Student: The target is small ribosomal subunit protein bS6 from Bdellovibrionales: MEWKMDKENNNYELVVIMHPETSEEDTKAFFKRVDSTLESQFKGKIESINTWGNRRLANPIKRIANGVYFHVLFSAQASSIIELERIMGIDDKVLRFMHTVLDKRVPLSKHLDQYHTTLQEVQASVEKRLAKRQTLRKNSF

The starting nanobody, numbered sequentially along its chain, is: DVQLQASGGGSVQAGGSLRLSCVASQNLSNFPSFGWYRQVPGSQRERVALIAGQFDFYAGSVEGRFTISRDNAKNSIYLQMNNLKPEDSAVYYCRAGSDDGYWGQGTQVTVSS

Folding the sequences together gives this model.
């Protein structure tokens, strides 16, 4: 009996890689289904969701070399993981997914702050590298 | 520190509309998500709506009737509530960030039959 788990939520980090040809409407419908499943069955909810954009995959999946990355923070009962894995595993628009149980002692706001800070730093670093590459290409002629 | 000021509540008859506003003391871009929550005395707060990036989510009981939106220029988050029902009566709170983030003081919504 898993009723004991129903009394206490965990915080999760979820990364979902979606097929690059997935429409915006289909993407929204997918995450709406995830959120409603968490709410109706597992006392949960999505707390944040952000895209890392379309990125080349280090290992192509089903001959698809790119995917759209989504970073999701959510709270829910632990039994939600099995159902989410089932939903994502049968959806042909989901290329890959992975989850991590977050430390309950660290507030979810701290994880959100760390993600926001890291994203800004990564974006700044990418822009700096692109500018340097353009300069190096001009100089290599 | 972040301050959130919620307003726009009031009394309305069933079928009516209200627009809640929440003004933040900082740029909205500083936060990864925003939500509206409501609480009836004796119950826990429940999420009514959430904006997270390009996504918005709604509680099933308000789907199709409520719309969350934001105006970055005014540092404001809104909840348009249409076709109100008596069961929508509650104190409504806005939130920036997660549950342990920043909360507004709340604004009362009362819907009479």
């Amino acid at each position: 009996m898993e009723w004991k788990m129903d009394k206490e939520n965990n915080n999760y980090e979820l990364v979902v890689i979606m097929h690059p040809e997935t429409s915006e409407e289909d993407t929204k419908a997918f995450f709406k289904r995830v959120d409603s499943t968490l709410e109706s069955q597992f006392k949960g909810k999505i707390e944040s969701i952000n895209t890392w954009g379309n990125r080349r995959l280090a290992n192509p999946i089903k001959r698809i070399a790119n995917g759209v990355y989504f970073h999701v923070l959510f709270s829910a009962q632990a039994s939600s993981i099995i159902e989410l894995e089932r939903i994502m595993g049968i959806d042909d628009k989901v290329l890959r997914f992975m989850h991590t149980v977050l430390d309950k002692r660290v507030p979810l706001s701290k994880h959100l702050d760390q993600y926001h800070t890291t994203l800004q730093e990564v974006q700044a670093s990418v822009e700096k590298r692109l500018a340097k590459r353009q300069t190096l290409r001009k100089n290599s002629f | 520190d972040v301050q959130l000021q919620a307003s726009g509540g009031g009394s309305v008859q069933a079928g009516g509309s209200l627009r809640l506003s929440c003004v933040a003391s900082q740029n909205l871009s500083n936060f990864p998500s925003f939500g509206w929550y409501r609480q009836v005395p004796g119950s826990q707060r429940e999420r009514v709506a959430l904006i997270a990036g390009q996504f918005d989510f709604y509680a099933g009981s308000v789907e199709g009737r409520f719309t969350i939106s934001r105006d970055n220029a005014k540092n404001s988050i809104y909840l348009q509530m249409n076709n109100l029902k008596p069961e929508d009566s509650a104190v409504y709170y806005c939130r920036a960030g997660s549950d342990d983030g920043y909360w507004g003081q709340g604004t009362q919504v009362t819907v009479s039959s």

Tutor: All structures and binding effects here are computed predictions, with no experimental measurement behind them.

Student: How does the nanobody with L50V and F55E compare with the starting reference in affinity?

Tutor: It is predicted to fall far short, with no reliable pose. Both positions are in CDR2. In the reference, L50 touches target E47, while F55 nestles among target T27, K28, F31, I49 and F70. Putting a charge in that largely hydrophobic pocket is probably costly, though shortening L50 may contribute.

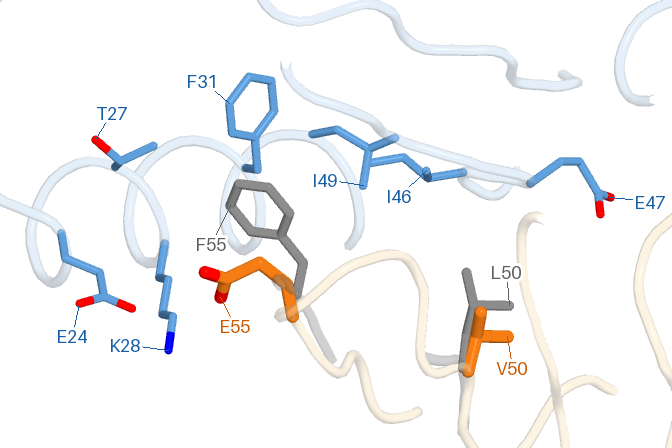
F55E and L50V overlaid on the earlier pose near target F31, E47 and I49, with old side chains gray, new ones orange and target residues blue. Each close-up shows one of several predicted models, with close polar atoms joined by dashes; the text counts only contacts that most of the models share.

Student: Do N30S and S98A improve recognition of the target?

Tutor: No, predicted recognition is about the same, so the reference stays. Binder position 30 makes no steady contact either way. In CDR3, A98 leans on target L108 as serine does, suggesting the hydroxyl is dispensable.

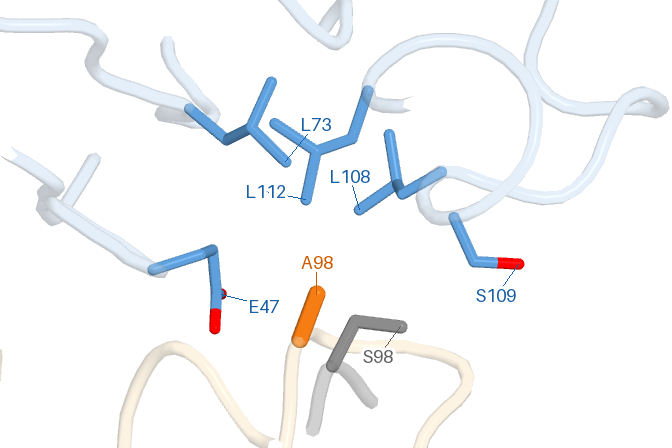
S98A near target L108, S109 and L112.

Student: What verdict would you give F55L with S98F?

Tutor: Unfavourable; modelled binding drops sharply, and no dependable pose emerges. Leucine is hydrophobic but may fill the F55 pocket poorly without a flat ring. Phenylalanine at 98 could also crowd target L108.

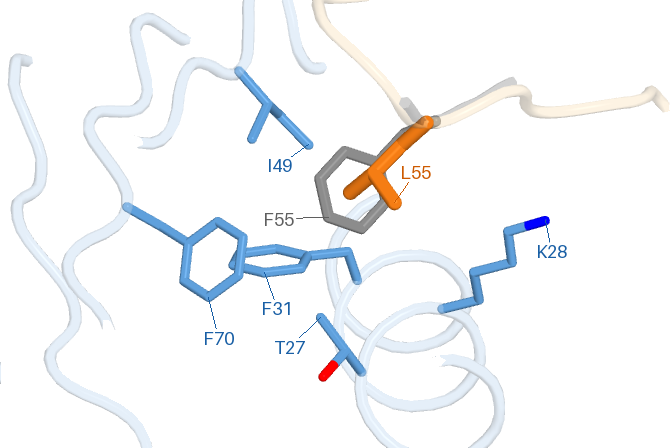
F55L with target T27, K28, F31, I49 and F70.

Student: Is L50V with F57W deleterious to binding?

Tutor: Yes, severely so in the prediction, which gives no trustworthy pose. The reference's F57, in CDR2, lies against target F31, K32, D35, I46 and I49. Tryptophan may be too bulky there, but L50V also appears in an earlier unsuccessful variant, so the cause is uncertain.

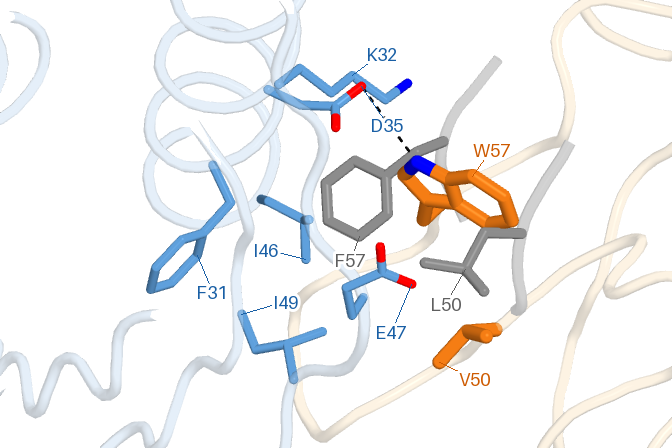
F57W and L50V near target F31, D35, E47 and I49.

Student: Suppose A52Y and S98N are introduced. What happens to binding?

Tutor: It is expected to weaken. In CDR2, Y52 adds target I49 to alanine's contact with S48, while N98 leaves target L108 and only grazes S109 and L112. Target E47 loses both its backbone hydrogen bond with binder S33 and its salt bridge with binder R95. Those losses plausibly outweigh the extra packing.

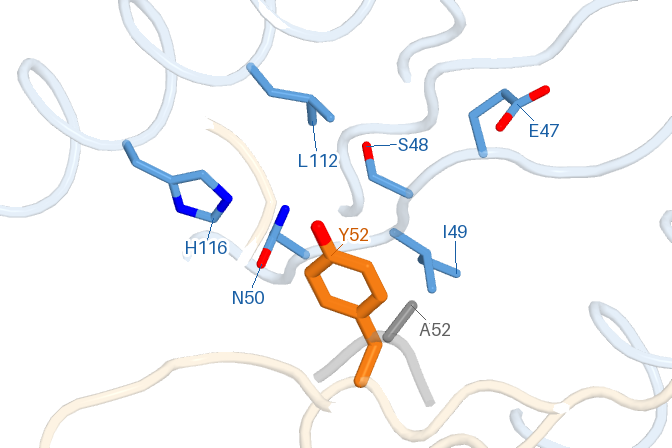
A52Y near target E47, S48 and I49.

Student: Is the variant with S33M and F57M a stronger or weaker binder?

Tutor: Much weaker, as modelled, with no convincing pose. Methionine at CDR1 position 33 lacks the hydroxyl suited to bonding with the backbone of target E47. At 57 it replaces a rigid ring with a flexible chain. Either could be responsible.

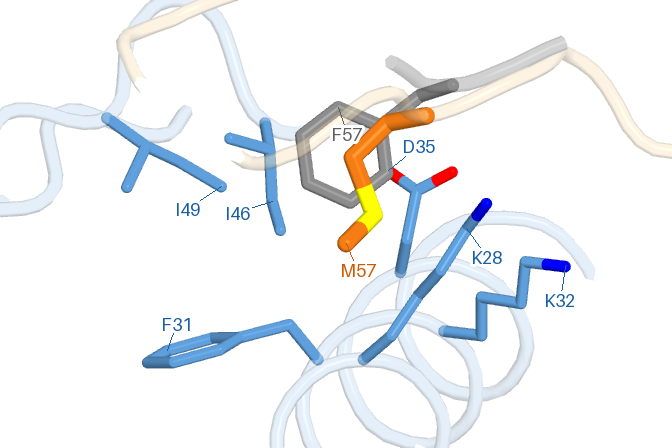
F57M near target F31, K32, D35 and I49.

Student: How does F55Y with D100S compare with the reference?

Tutor: It outperforms it in predicted affinity and becomes the new reference. Y55 keeps phenylalanine's pocket contacts. In CDR3, S100 gives up aspartate's contact with target P107 and hydrogen bond to S109. Neighbouring binder D99 now makes such contacts, and no longer sits by the like charge of target E47. Binder P32 also gains target S48, although F57 loses target I46 and S98 its packing with L108. Relieved repulsion may explain the gain, but neither change is tested alone.

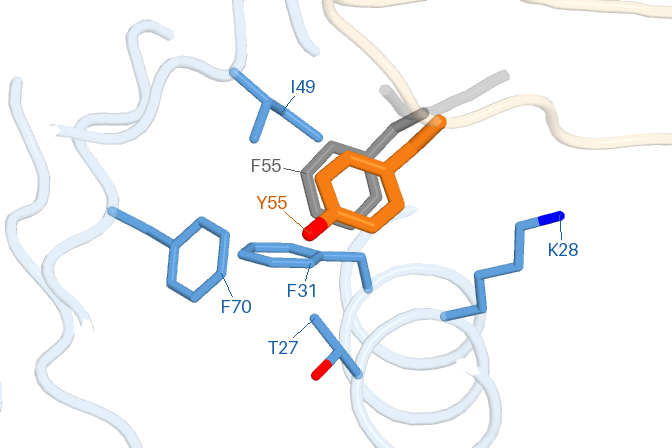
F55Y with target T27, K28, F31, I49 and F70.

Student: Do Y55L and F57G improve recognition?

Tutor: No, computed recognition worsens greatly, and the pose cannot be placed reliably. Both rings that meet target F31 and I49 are gone, and glycine offers no side chain in return. That probably strips away the interface's hydrophobic centre.

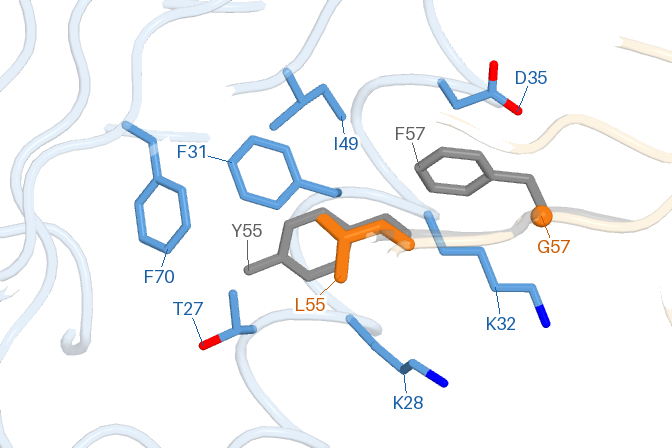
Y55L and F57G overlaid on the earlier pose near target F31, I49 and F70.

Student: What is your verdict on F57W with D99E?

Tutor: Unfavourable; predicted binding falls steeply, without a dependable pose. The reference's D99 rests against target P107 and L108, hydrogen bonding to the L108 backbone and to S109. Glutamate keeps the charge but may overreach those partners. Tryptophan at 57 is again suspect, though again not isolated.

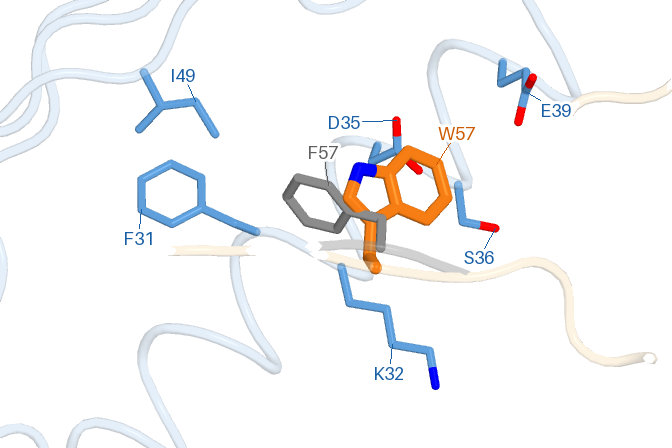
F57W overlaid on the earlier pose near target F31, K32, D35 and I49.

Student: Is P32V with F57I deleterious?

Tutor: Yes, the model finds it deleterious. In CDR1, V32 keeps proline's contact with target L112 but trades E47 and S48 for S109. I57 keeps target D35 and reaches I46, yet loses F31, K32 and I49. New hydrogen bonds form, from binder R47 to the target's I46 backbone and from the binder's A52 and Q54 backbones to that of I49. They apparently cannot replace the lost packing.

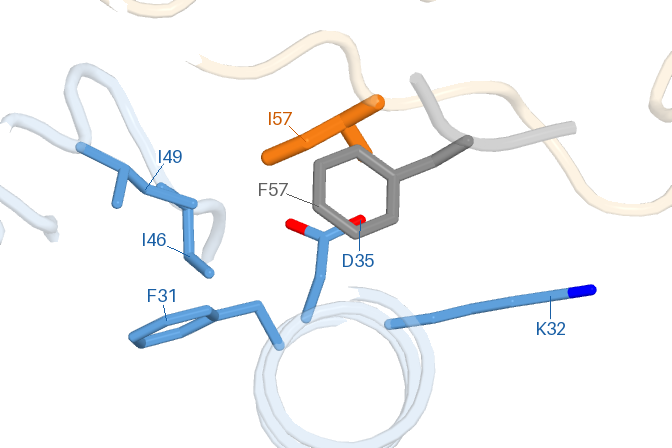
F57I near target F31, D35, I46 and I49.

Student: Suppose Y55K and D56Q are introduced. What follows?

Tutor: Binding would probably weaken drastically; the prediction settles on no credible pose. Lysine replaces the pocket's ring with a positive charge near target K28, while glutamine removes binder D56's salt bridge to that same lysine. Both look electrostatically unhelpful.

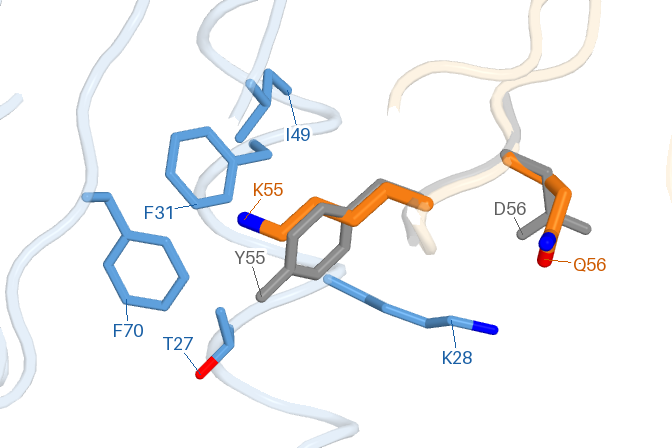
Y55K and D56Q overlaid on the earlier pose near target K28, F31 and F70.

Student: Is the variant with A52P and D99L stronger or weaker?

Tutor: Weaker, by prediction, and it adopts a different pose. P52 keeps alanine's contact with target I49 and adds N50, but L99 has no steady partner. Leucine cannot make aspartate's side-chain hydrogen bonds near target L108 and S109, which may release CDR3. Proline could also distort CDR2.

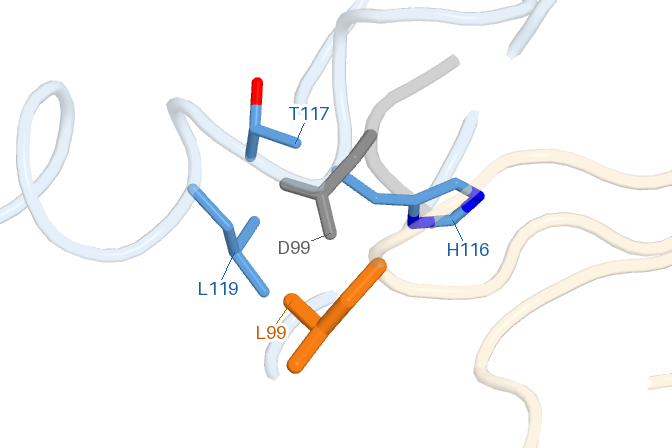
D99L near target H116, T117 and L119, with the old binder overlaid on the new pose.

Student: How does Q54E with Y55F compare with the reference?

Tutor: It is predicted to bind better and becomes the reference. F55 keeps the same pocket partners, so tyrosine's hydroxyl seems unnecessary. In CDR2, Q54 has no steady contact, whereas E54 brushes target K28 and T51. Attraction to the lysine could help, but no salt bridge appears, and such light contacts do not clearly explain the gain.

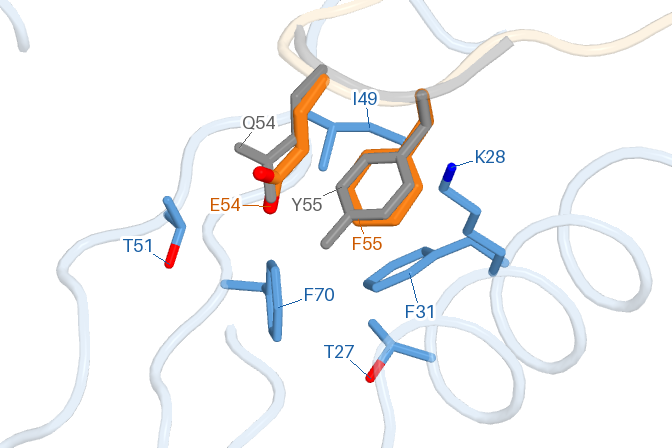
Y55F and Q54E near target K28, F31, T51 and F70.

Student: Do P32L and G53N improve recognition?

Tutor: No, modelled recognition is far worse, and the pose shifts. L32 retains target L112 and reaches H116 but abandons E47 and S48. In CDR2, the faint contact of position 53 moves from target I49 to N50, and binder R47 stops packing against target E39. The larger side chains may displace the loops from the target's strand.

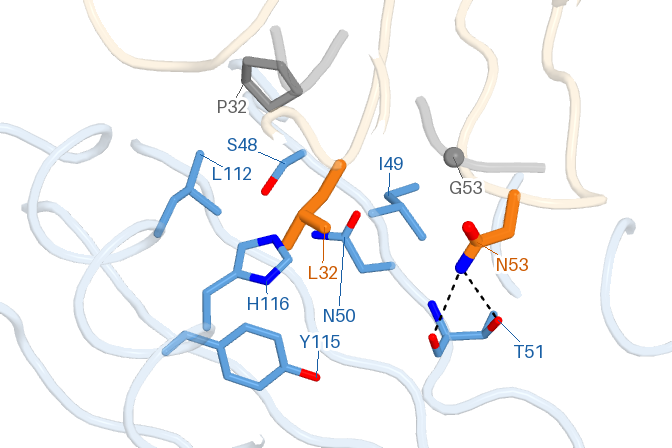
P32L and G53N near target S48, N50, L112 and H116.

Student: What verdict do F57L and G97L receive?

Tutor: Unfavourable; computed binding goes down a long way, with a shifted pose. L57 swaps target I49 for I46. In CDR3, G97 only skims target E47, whereas L97 presses against E47, L108, S109 and L112. Binder G60 gains a backbone hydrogen bond to target E39, but P32 loses target E47 and S48, S33 loses its hydrogen bond, and E54 approaches the like charge of target E24. The added contacts seem to come at the expense of the established fit.

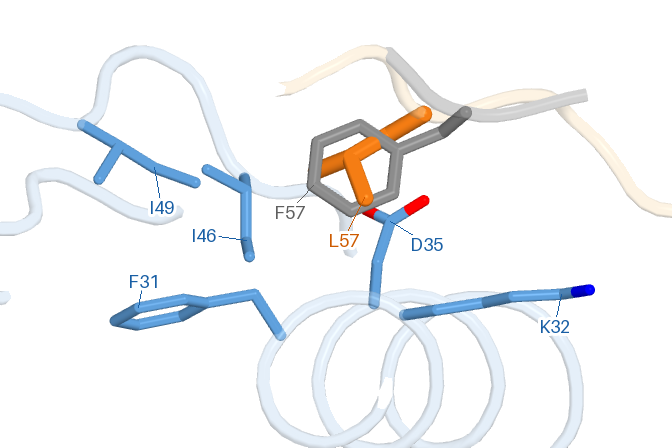
F57L near target F31, K32, D35, I46 and I49.

Student: Which design is best overall?

Tutor: The one carrying Q54E and D100S, with F55 restored. It is predicted to bind far better than the start, although confidence in its interface is moderate. Its sequence is: DVQLQASGGGSVQAGGSLRLSCVASQNLSNFPSFGWYRQVPGSQRERVALIAGEFDFYAGSVEGRFTISRDNAKNSIYLQMNNLKPEDSAVYYCRAGSDSGYWGQGTQVTVSS

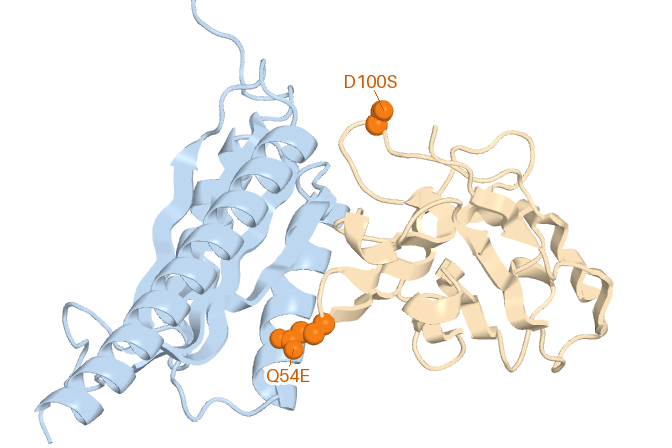
The final complex, with the target pale blue, the binder pale orange and side chains differing from the start as orange spheres.

Student: What does this target want from a binder?

Tutor: The predictions favor aromatic rings over target F31 and I49: phenylalanine or tyrosine at binder position 55, and phenylalanine at 57. They favor compact residues along the target's strand, with P32 against E47 and S48, S33 bonding to the E47 backbone, and A52 beside I49.

Around that centre, the best model pairs charges: binder framework R47 with target D35 and E39, framework E63 with target K32, and CDR3's R95 with target E47. Binder D99 hydrogen bonds to target L108 and S109, and serine at 100 and glutamate at 54 accompany the gains.

The predictions argue against charged or aliphatic residues at 55, replacing F57 or D99, and adding bulk at 32, 33, 52, 53, 97 or 98. Because every variant pairs its changes, these preferences for individual positions remain inferences.